# Tuning an antibody against the BAZ1A bromodomain

The starting design is an antibody Fv that rests on the loops and neighbouring helices of the bromodomain of human BAZ1A (UniProt Q9NRL2). All structures and outcomes here are computed predictions, untested in the lab.

Target: GGVHELSAFEQLVVELVRHDDSWPFLKLVSKIQVPDYYDIIKKPIALNIIREKVNKCEYKLASEFIDDIELMFSNCFEYNPRNTSEAKAGTRLQAFFHIQAQKL

Starting design: VH: QVQLVQPGAEVKKPGTSVKLSCKASGYTFTSYWMHWVRQAPGQGLEWIGEINPPSDTTNYNQKFQGRATLTVDKSTSTAYMELSSLRSEDTAVYYCARGPEWYNKPGLYFDYWGQGTLLTVSS VL: DIVMTQSPDSLAMSLGERVTLNCKASQSVKTYVSWYQQKPGQSPKLLIYGASNRATGVPDRFSGSGSATDFTLTISSVQAEDVADYHCQQYYSYPYTFGQGTKLEIK

Co-folded model of the target and the binder:
Amino acid sequence: GGVHELSAFEQLVVELVRHDDSWPFLKLVSKIQVPDYYDIIKKPIALNIIREKVNKCEYKLASEFIDDIELMFSNCFEYNPRNTSEAKAGTRLQAFFHIQAQKL
Amino acid sequence: QVQLVQPGAEVKKPGTSVKLSCKASGYTFTSYWMHWVRQAPGQGLEWIGEINPPSDTTNYNQKFQGRATLTVDKSTSTAYMELSSLRSEDTAVYYCARGPEWYNKPGLYFDYWGQGTLLTVSS
Amino acid sequence: DIVMTQSPDSLAMSLGERVTLNCKASQSVKTYVSWYQQKPGQSPKLLIYGASNRATGVPDRFSGSGSATDFTLTISSVQAEDVADYHCQQYYSYPYTFGQGTKLEIK
């Protein structure tokens, strides 16, 4: 998209990173700490990677940006049962994202 | 030097409430999760809940949901746990315990503990 | 709730002996287990987190292992100051739960 759209993607990613519930999503899950994660999650993604893609203008459509963010949450809910801290944080951050995404 | 200071004892009658305090020092209070854990006399440890001080995000053991309330006062670096509708079974030592930095899984470890407050609930 | 069952309930060891304490979860908790030492009249002290990582300042004689449902805390050469209750805890899912503890004594 245009300069305004890329600025909006950057602003939204910054808001997600600053949110206290971002902690499960800041970086890719560590294989050392979570050995089976990459056996289950085949399309890993995290906020630092999404932010890099925004910075390199790799998103051509807003839908591509939104899809990566939603993939991030989908991975969280696929790997983590509902009663885990990750799933609860993901639910709250996703709700925040949906509110912020209305501004795109 | 990290410290979590709690009052030594509280005595309460059944049906009343108590608000226990935990004064933190020696670290950046708003960067770490805070947990509350109790231990009845001669018994094991029981997790009550956790709070993230900057956001006030809380997660409770469902056993205490509706009776326990965790809060913080960021200006005094003090965490609080209020327990309502007290019963004799609530007699225990109540600990505050520092969790990891906010960017970690909240329960990863409890690396510093207060000395505990002995709450006695009796007529 | 995930039940953490420790064994044995208590044991008495001679100085210098190898001690193995067991903790079994009622369902997989991955590697999300911590171990705490609690000396008489004191608050708990963190020993191990993430099943096998020693906390800062914990002597090398303490080690942890395990995954899924079966976890161990090993003291390679028990010392007099190791007299304590030992608790495992899972932090995989809410509510976080502790084992009932193992009491270690010196003969």

HC and LC mark the antibody's heavy and light chains, and numbering runs sequentially along each sequence shown, without an antibody numbering scheme.

In CDR-H3, HC W102, K105 and P106 gather around target W23, with HC K105 also forming a salt bridge to target E86. In CDR-H2, HC S55 hydrogen-bonds to target D20. LC K30 reaches target D36 and Y79, while LC Y92, S93 and Y94 lie along the target stretch from P81 to K88.

## 1. HC W102G and HC N104S

HC W102 rests against target W23 and L26, while HC N104 only grazes that tryptophan. Is the variant with HC W102G and N104S worth pursuing for binding?

No, it is predicted to bind worse, and the start remains the running best. The glycine merely brushes target D20 and W23, and the serine stays peripheral. Losing a large ring from a hydrophobic patch is the likely cost, though the two changes are not separated.

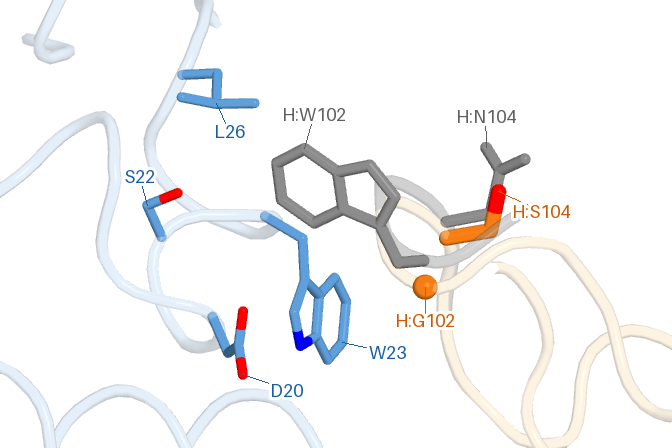
HC W102G and N104S near target D20, S22, W23 and L26, with old side chains gray, new ones orange and target residues blue. Throughout, dashed lines are the polar contacts of just the one model drawn; only those that persist from model to model count as bonds in the text.

## 2. HC N104I and LC Y32V

HC N104 skims target W23, and LC Y32 skims target V34. Does combining HC N104I with LC Y32V make this binder stickier?

No, it is modelled as less sticky, so neither change stays. The isoleucine adds little contact, and the valine has no steady partner. HC W102 also comes away from target W23 and L26, suggesting that residues at the rim help position those at the centre.

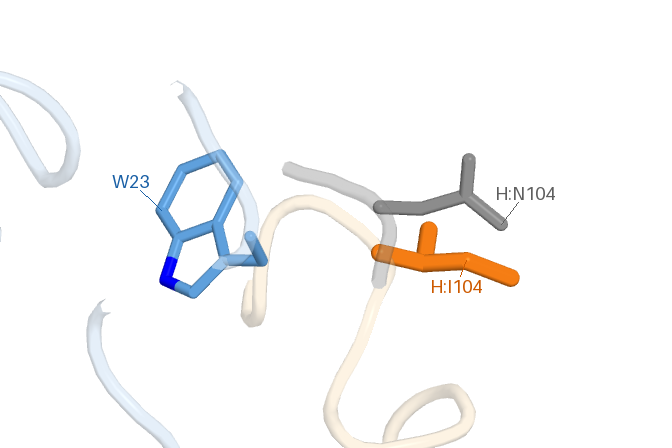
HC N104I beside target W23.

## 3. HC W33M and LC Y32W

HC W33 makes only glancing contact with target W23, as LC Y32 does with target V34. Suppose HC W33M and LC Y32W are introduced. What happens to binding?

It would probably weaken sharply, and the pair is dropped. The antibody can no longer be placed reliably, so contacts cannot explain the result. Either original aromatic residue may help shape the binding surface.

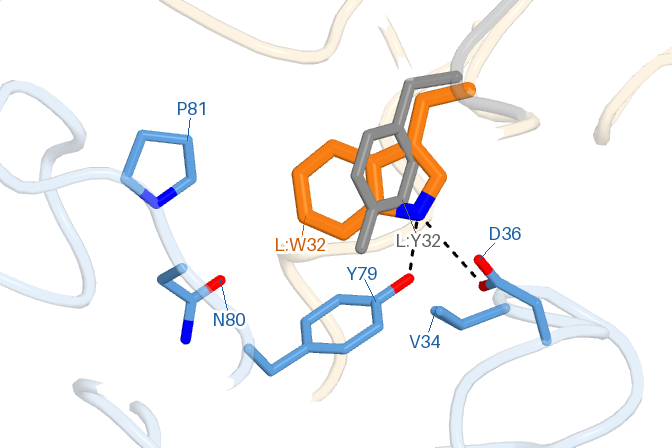
LC Y32W with target V34, D36, Y79, N80 and P81, the earlier binder overlaid on this variant's pose.

## 4. LC Y94W

LC Y94 lies against target T84, S85 and K88 and shares a backbone hydrogen bond with target N83. Verdict on LC Y94W?

Strongly detrimental, by prediction, so the tyrosine stays. No dependable binding arrangement emerges. Tryptophan is also aromatic, but its larger double ring may not fit the same space.

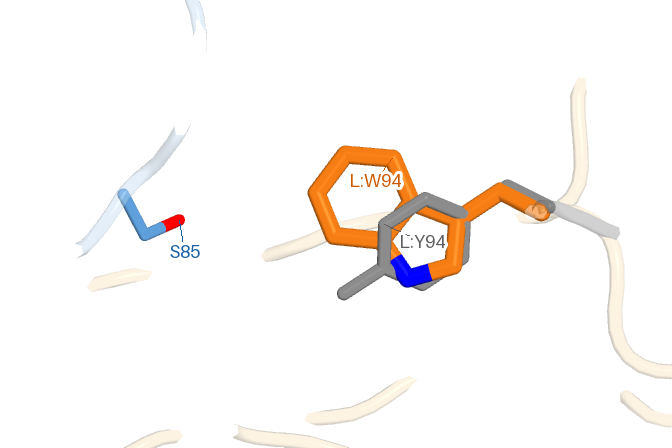
LC Y94W with target S85, the earlier binder overlaid on this variant's pose.

## 5. HC S55G and HC N104Q

HC S55 touches and hydrogen-bonds to target D20, while HC N104 sits at the edge of target W23. What consequence do HC S55G and N104Q have for binding?

Predicted binding becomes stronger, and this variant is now the running best. The glycine bonds to target D20 through its backbone, and the glutamine remains marginal. Elsewhere, HC W33 settles against target W23, HC N59 bonds to target R92, and LC Y94 leans on target N83. Glycine may let the loop sit more comfortably, but neither change can take the credit alone.

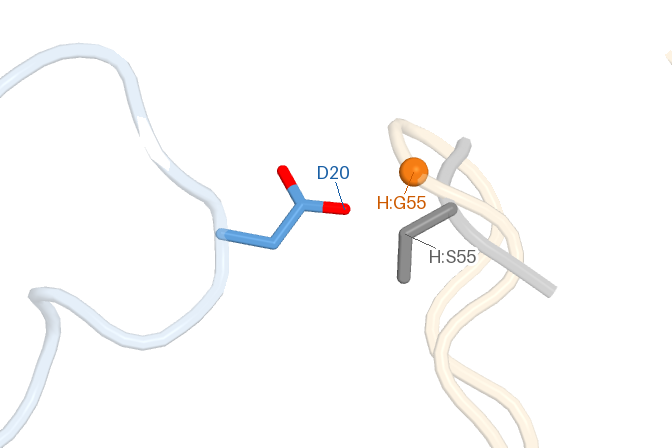
HC S55G beside target D20.

## 6. HC P54H

HC P54 scarcely reaches target D20. Is the HC P54H variant worth pursuing?

Not for binding, which is predicted to be about unchanged, so it is not carried forward. Histidine touches and hydrogen-bonds to target D20, but the bond from HC G55 disappears and acidic HC D56 ends up near that same negative charge. LC K30 also loses its salt bridge. The gains and losses plausibly cancel.

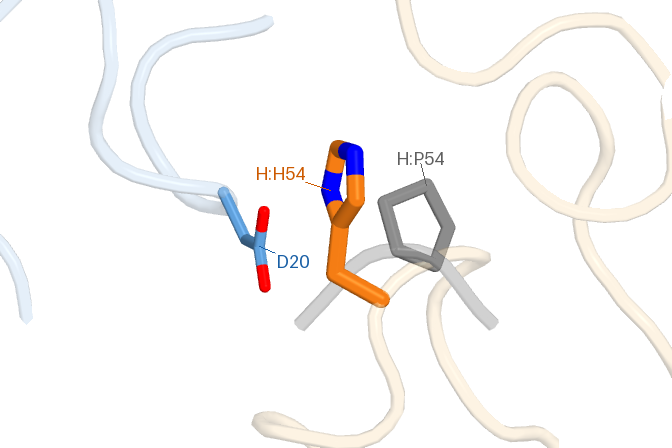
HC P54H beside target D20.

## 7. LC Y94E

In the running best, LC Y94 spreads across target N83, T84, S85 and K88. Does LC Y94E make this binder stickier?

No, it is predicted to be less sticky, and tyrosine is retained. Glutamate keeps the backbone bond to target N83 and forms a salt bridge with target K88, but gives up the packing against target N83, T84 and S85. An exposed charge pair apparently cannot replace the ring's broad contact.

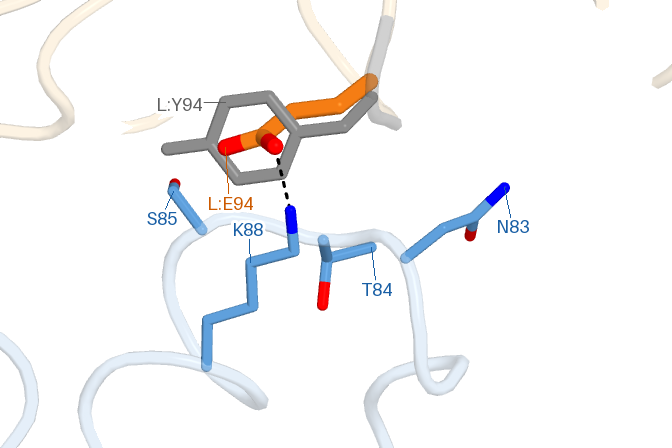
LC Y94E beside target N83, T84, S85 and K88.

## 8. HC Q104N and LC K30M

HC Q104 brushes target W23, while LC K30 forms a salt bridge with target D36 and a hydrogen bond with target Y79. Suppose HC Q104N and LC K30M are introduced. What happens to binding?

It would probably weaken a great deal, so both are left behind. The modelled placement is too uncertain to read. Methionine cannot make lysine's polar contacts, and the start already accommodates HC N104, so LC K30M is the likelier cause, although it is not tested alone.

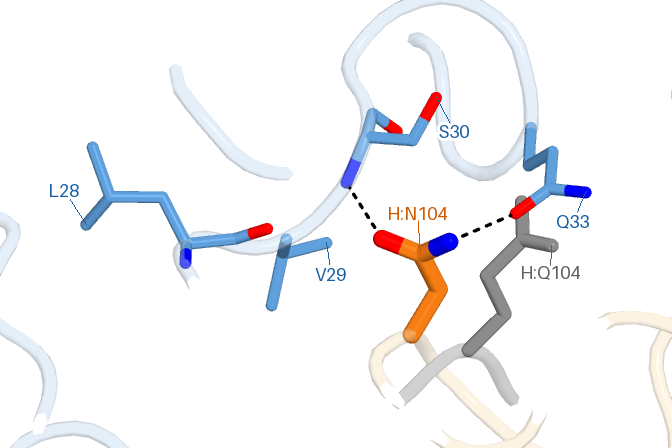
HC Q104N with target L28, V29, S30 and Q33, the earlier binder overlaid on this variant's pose.

## 9. HC P54R

HC P54 still makes only faint contact with target D20. Verdict on HC P54R?

Beneficial in the model, and the change joins the running best. Arginine lies against target D20, forms a salt bridge with it and hydrogen-bonds to the backbone of target R18. Its reach and dependable positive charge probably supply what the shorter, mostly neutral histidine does not.

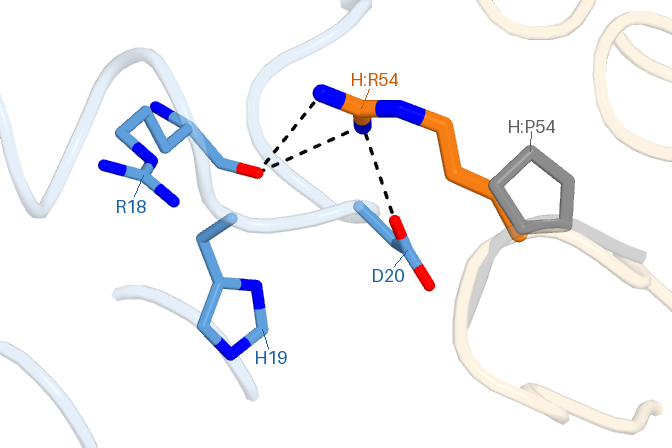
HC P54R beside target R18, H19 and D20.

## 10. HC G55N

HC G55 offers target D20 a backbone hydrogen bond. What consequence does HC G55N have for binding?

Computed binding becomes weaker, so glycine stays. Asparagine touches target D20, but the backbone bond is gone. So are the hydrogen bonds from HC R54 to target R18, HC N59 to target R92 and LC K30 to target Y79, despite some new contacts elsewhere. This turn seems to fit best without a side chain here.

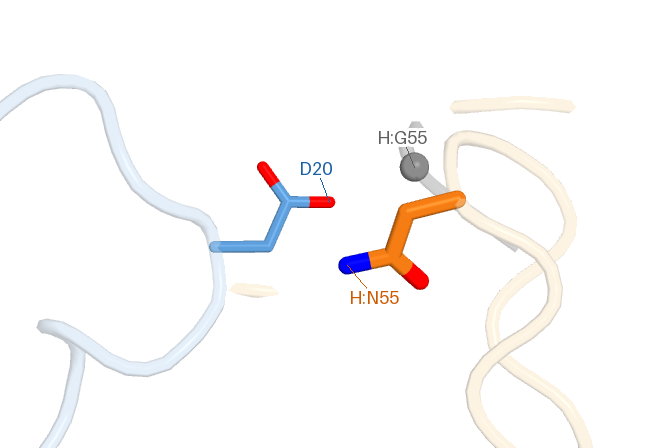
HC G55N beside target D20.

## 11. HC P106V

HC P106 nestles against target W23 and S85. Is the HC P106V variant worth pursuing for binding?

No, it is expected to bind far worse and is set aside. The model finds no convincing way to seat it. Valine is similarly small and nonpolar, which suggests that proline's restraint on the CDR-H3 backbone matters.

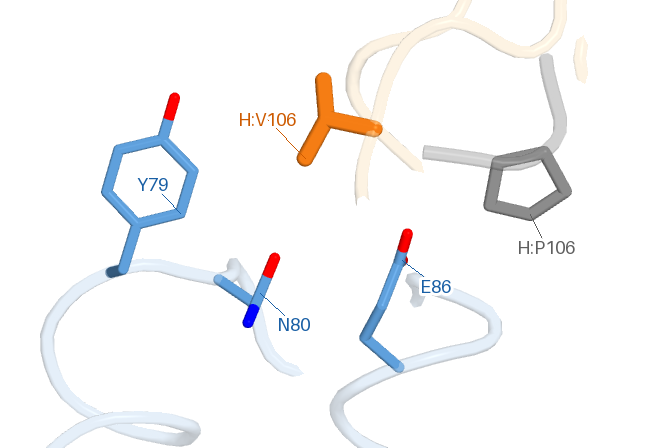
HC P106V with target Y79, N80 and E86, the earlier binder overlaid on this variant's pose.

## 12. HC D56G

HC D56 lies just within reach of target D20. Does HC D56G make this binder stickier?

Yes, it is predicted to be stickier and becomes the running best. The new glycine bonds to target D20 through its backbone, as does HC T57, and both HC N52 and T57 close in on that aspartate. Removing a repelling negative charge and adding flexibility may both help the loop wrap around it.

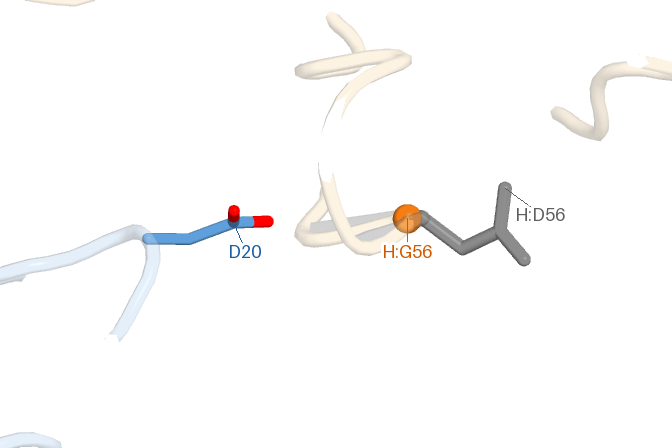
HC D56G beside target D20.

## 13. HC P106S

The ring of HC P106 still sits against target W23 and S85. Suppose HC P106S is introduced. What happens to binding?

It would probably weaken severely, so proline remains. Serine keeps contact with target W23 and hydrogen-bonds to target E86, but the antibody shifts, and HC G55 and G56 lose their backbone bonds to target D20. As with valine, the likely problem is the loss of proline's rigidity.

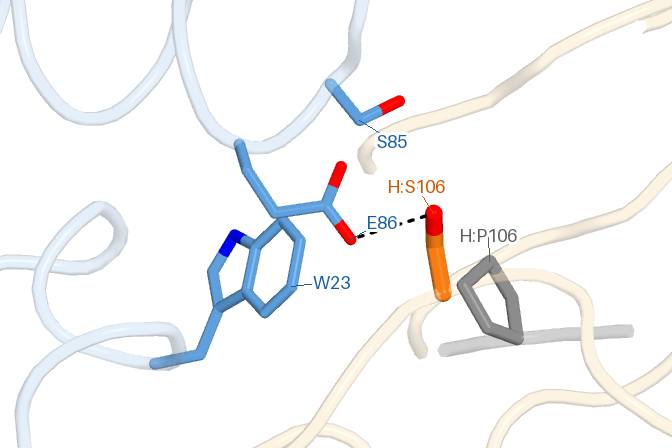
HC P106S with target W23, S85 and E86, the earlier binder overlaid on this variant's pose.

## 14. HC W33K

HC W33 now rests against target W23. Verdict on HC W33K?

Highly detrimental in the prediction, and the running best stands. There is no trustworthy structure to inspect, but a flexible, charged chain is probably a poor substitute for a broad aromatic face. The earlier pair containing HC W33M fits that reading.

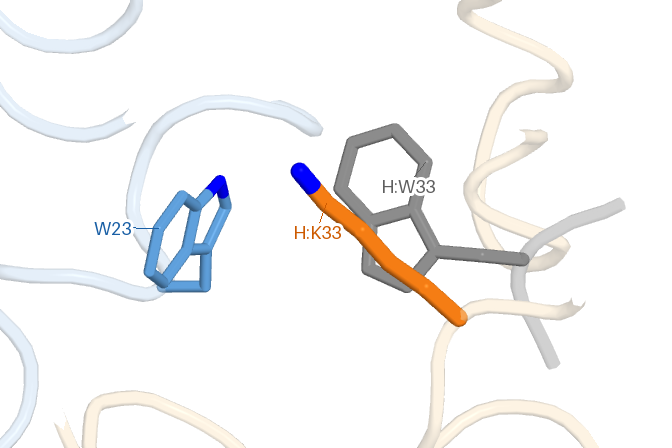
HC W33K beside target W23.

## The overall best design

Variant 12 is the overall best, carrying HC P54R, S55G, D56G and N104Q. It is predicted to bind far better than the start, with a confidently modelled interface.

Final design: VH: QVQLVQPGAEVKKPGTSVKLSCKASGYTFTSYWMHWVRQAPGQGLEWIGEINPRGGTTNYNQKFQGRATLTVDKSTSTAYMELSSLRSEDTAVYYCARGPEWYQKPGLYFDYWGQGTLLTVSS VL: DIVMTQSPDSLAMSLGERVTLNCKASQSVKTYVSWYQQKPGQSPKLLIYGASNRATGVPDRFSGSGSATDFTLTISSVQAEDVADYHCQQYYSYPYTFGQGTKLEIK

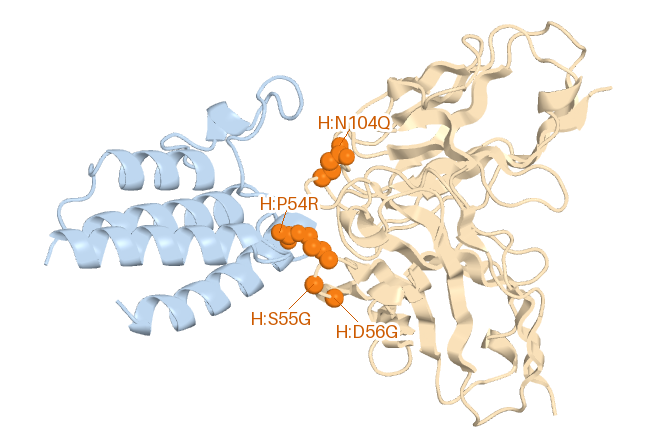
The whole final complex, with the target pale blue, the binder pale orange and side chains that differ from the start as orange spheres.

## What this target wants

Around target D20, the predictions favor positive charge and an accessible backbone: arginine at HC 54, followed by glycines at HC 55 and 56, with support from HC N52 and T57.

Around target W23, they favor tryptophans at HC 33 and 102 and proline at HC 106, while HC K105 pairs with target E86. On the light chain, tyrosine suits LC 94, covering target T84, S85 and K88. LC K30 also looks worth keeping, though in the final model it bonds to target Y79 without the salt bridge to target D36. The evidence for HC W102 and LC K30 comes from paired changes, and the preference at HC 104 is unresolved.

The predictions argue against an acid at HC 56, asparagine at HC 55, a larger ring or an acid at LC 94, and replacing the rings that surround target W23. In these models, a new hydrogen bond or salt bridge pays off only when the rest of the interface holds its shape.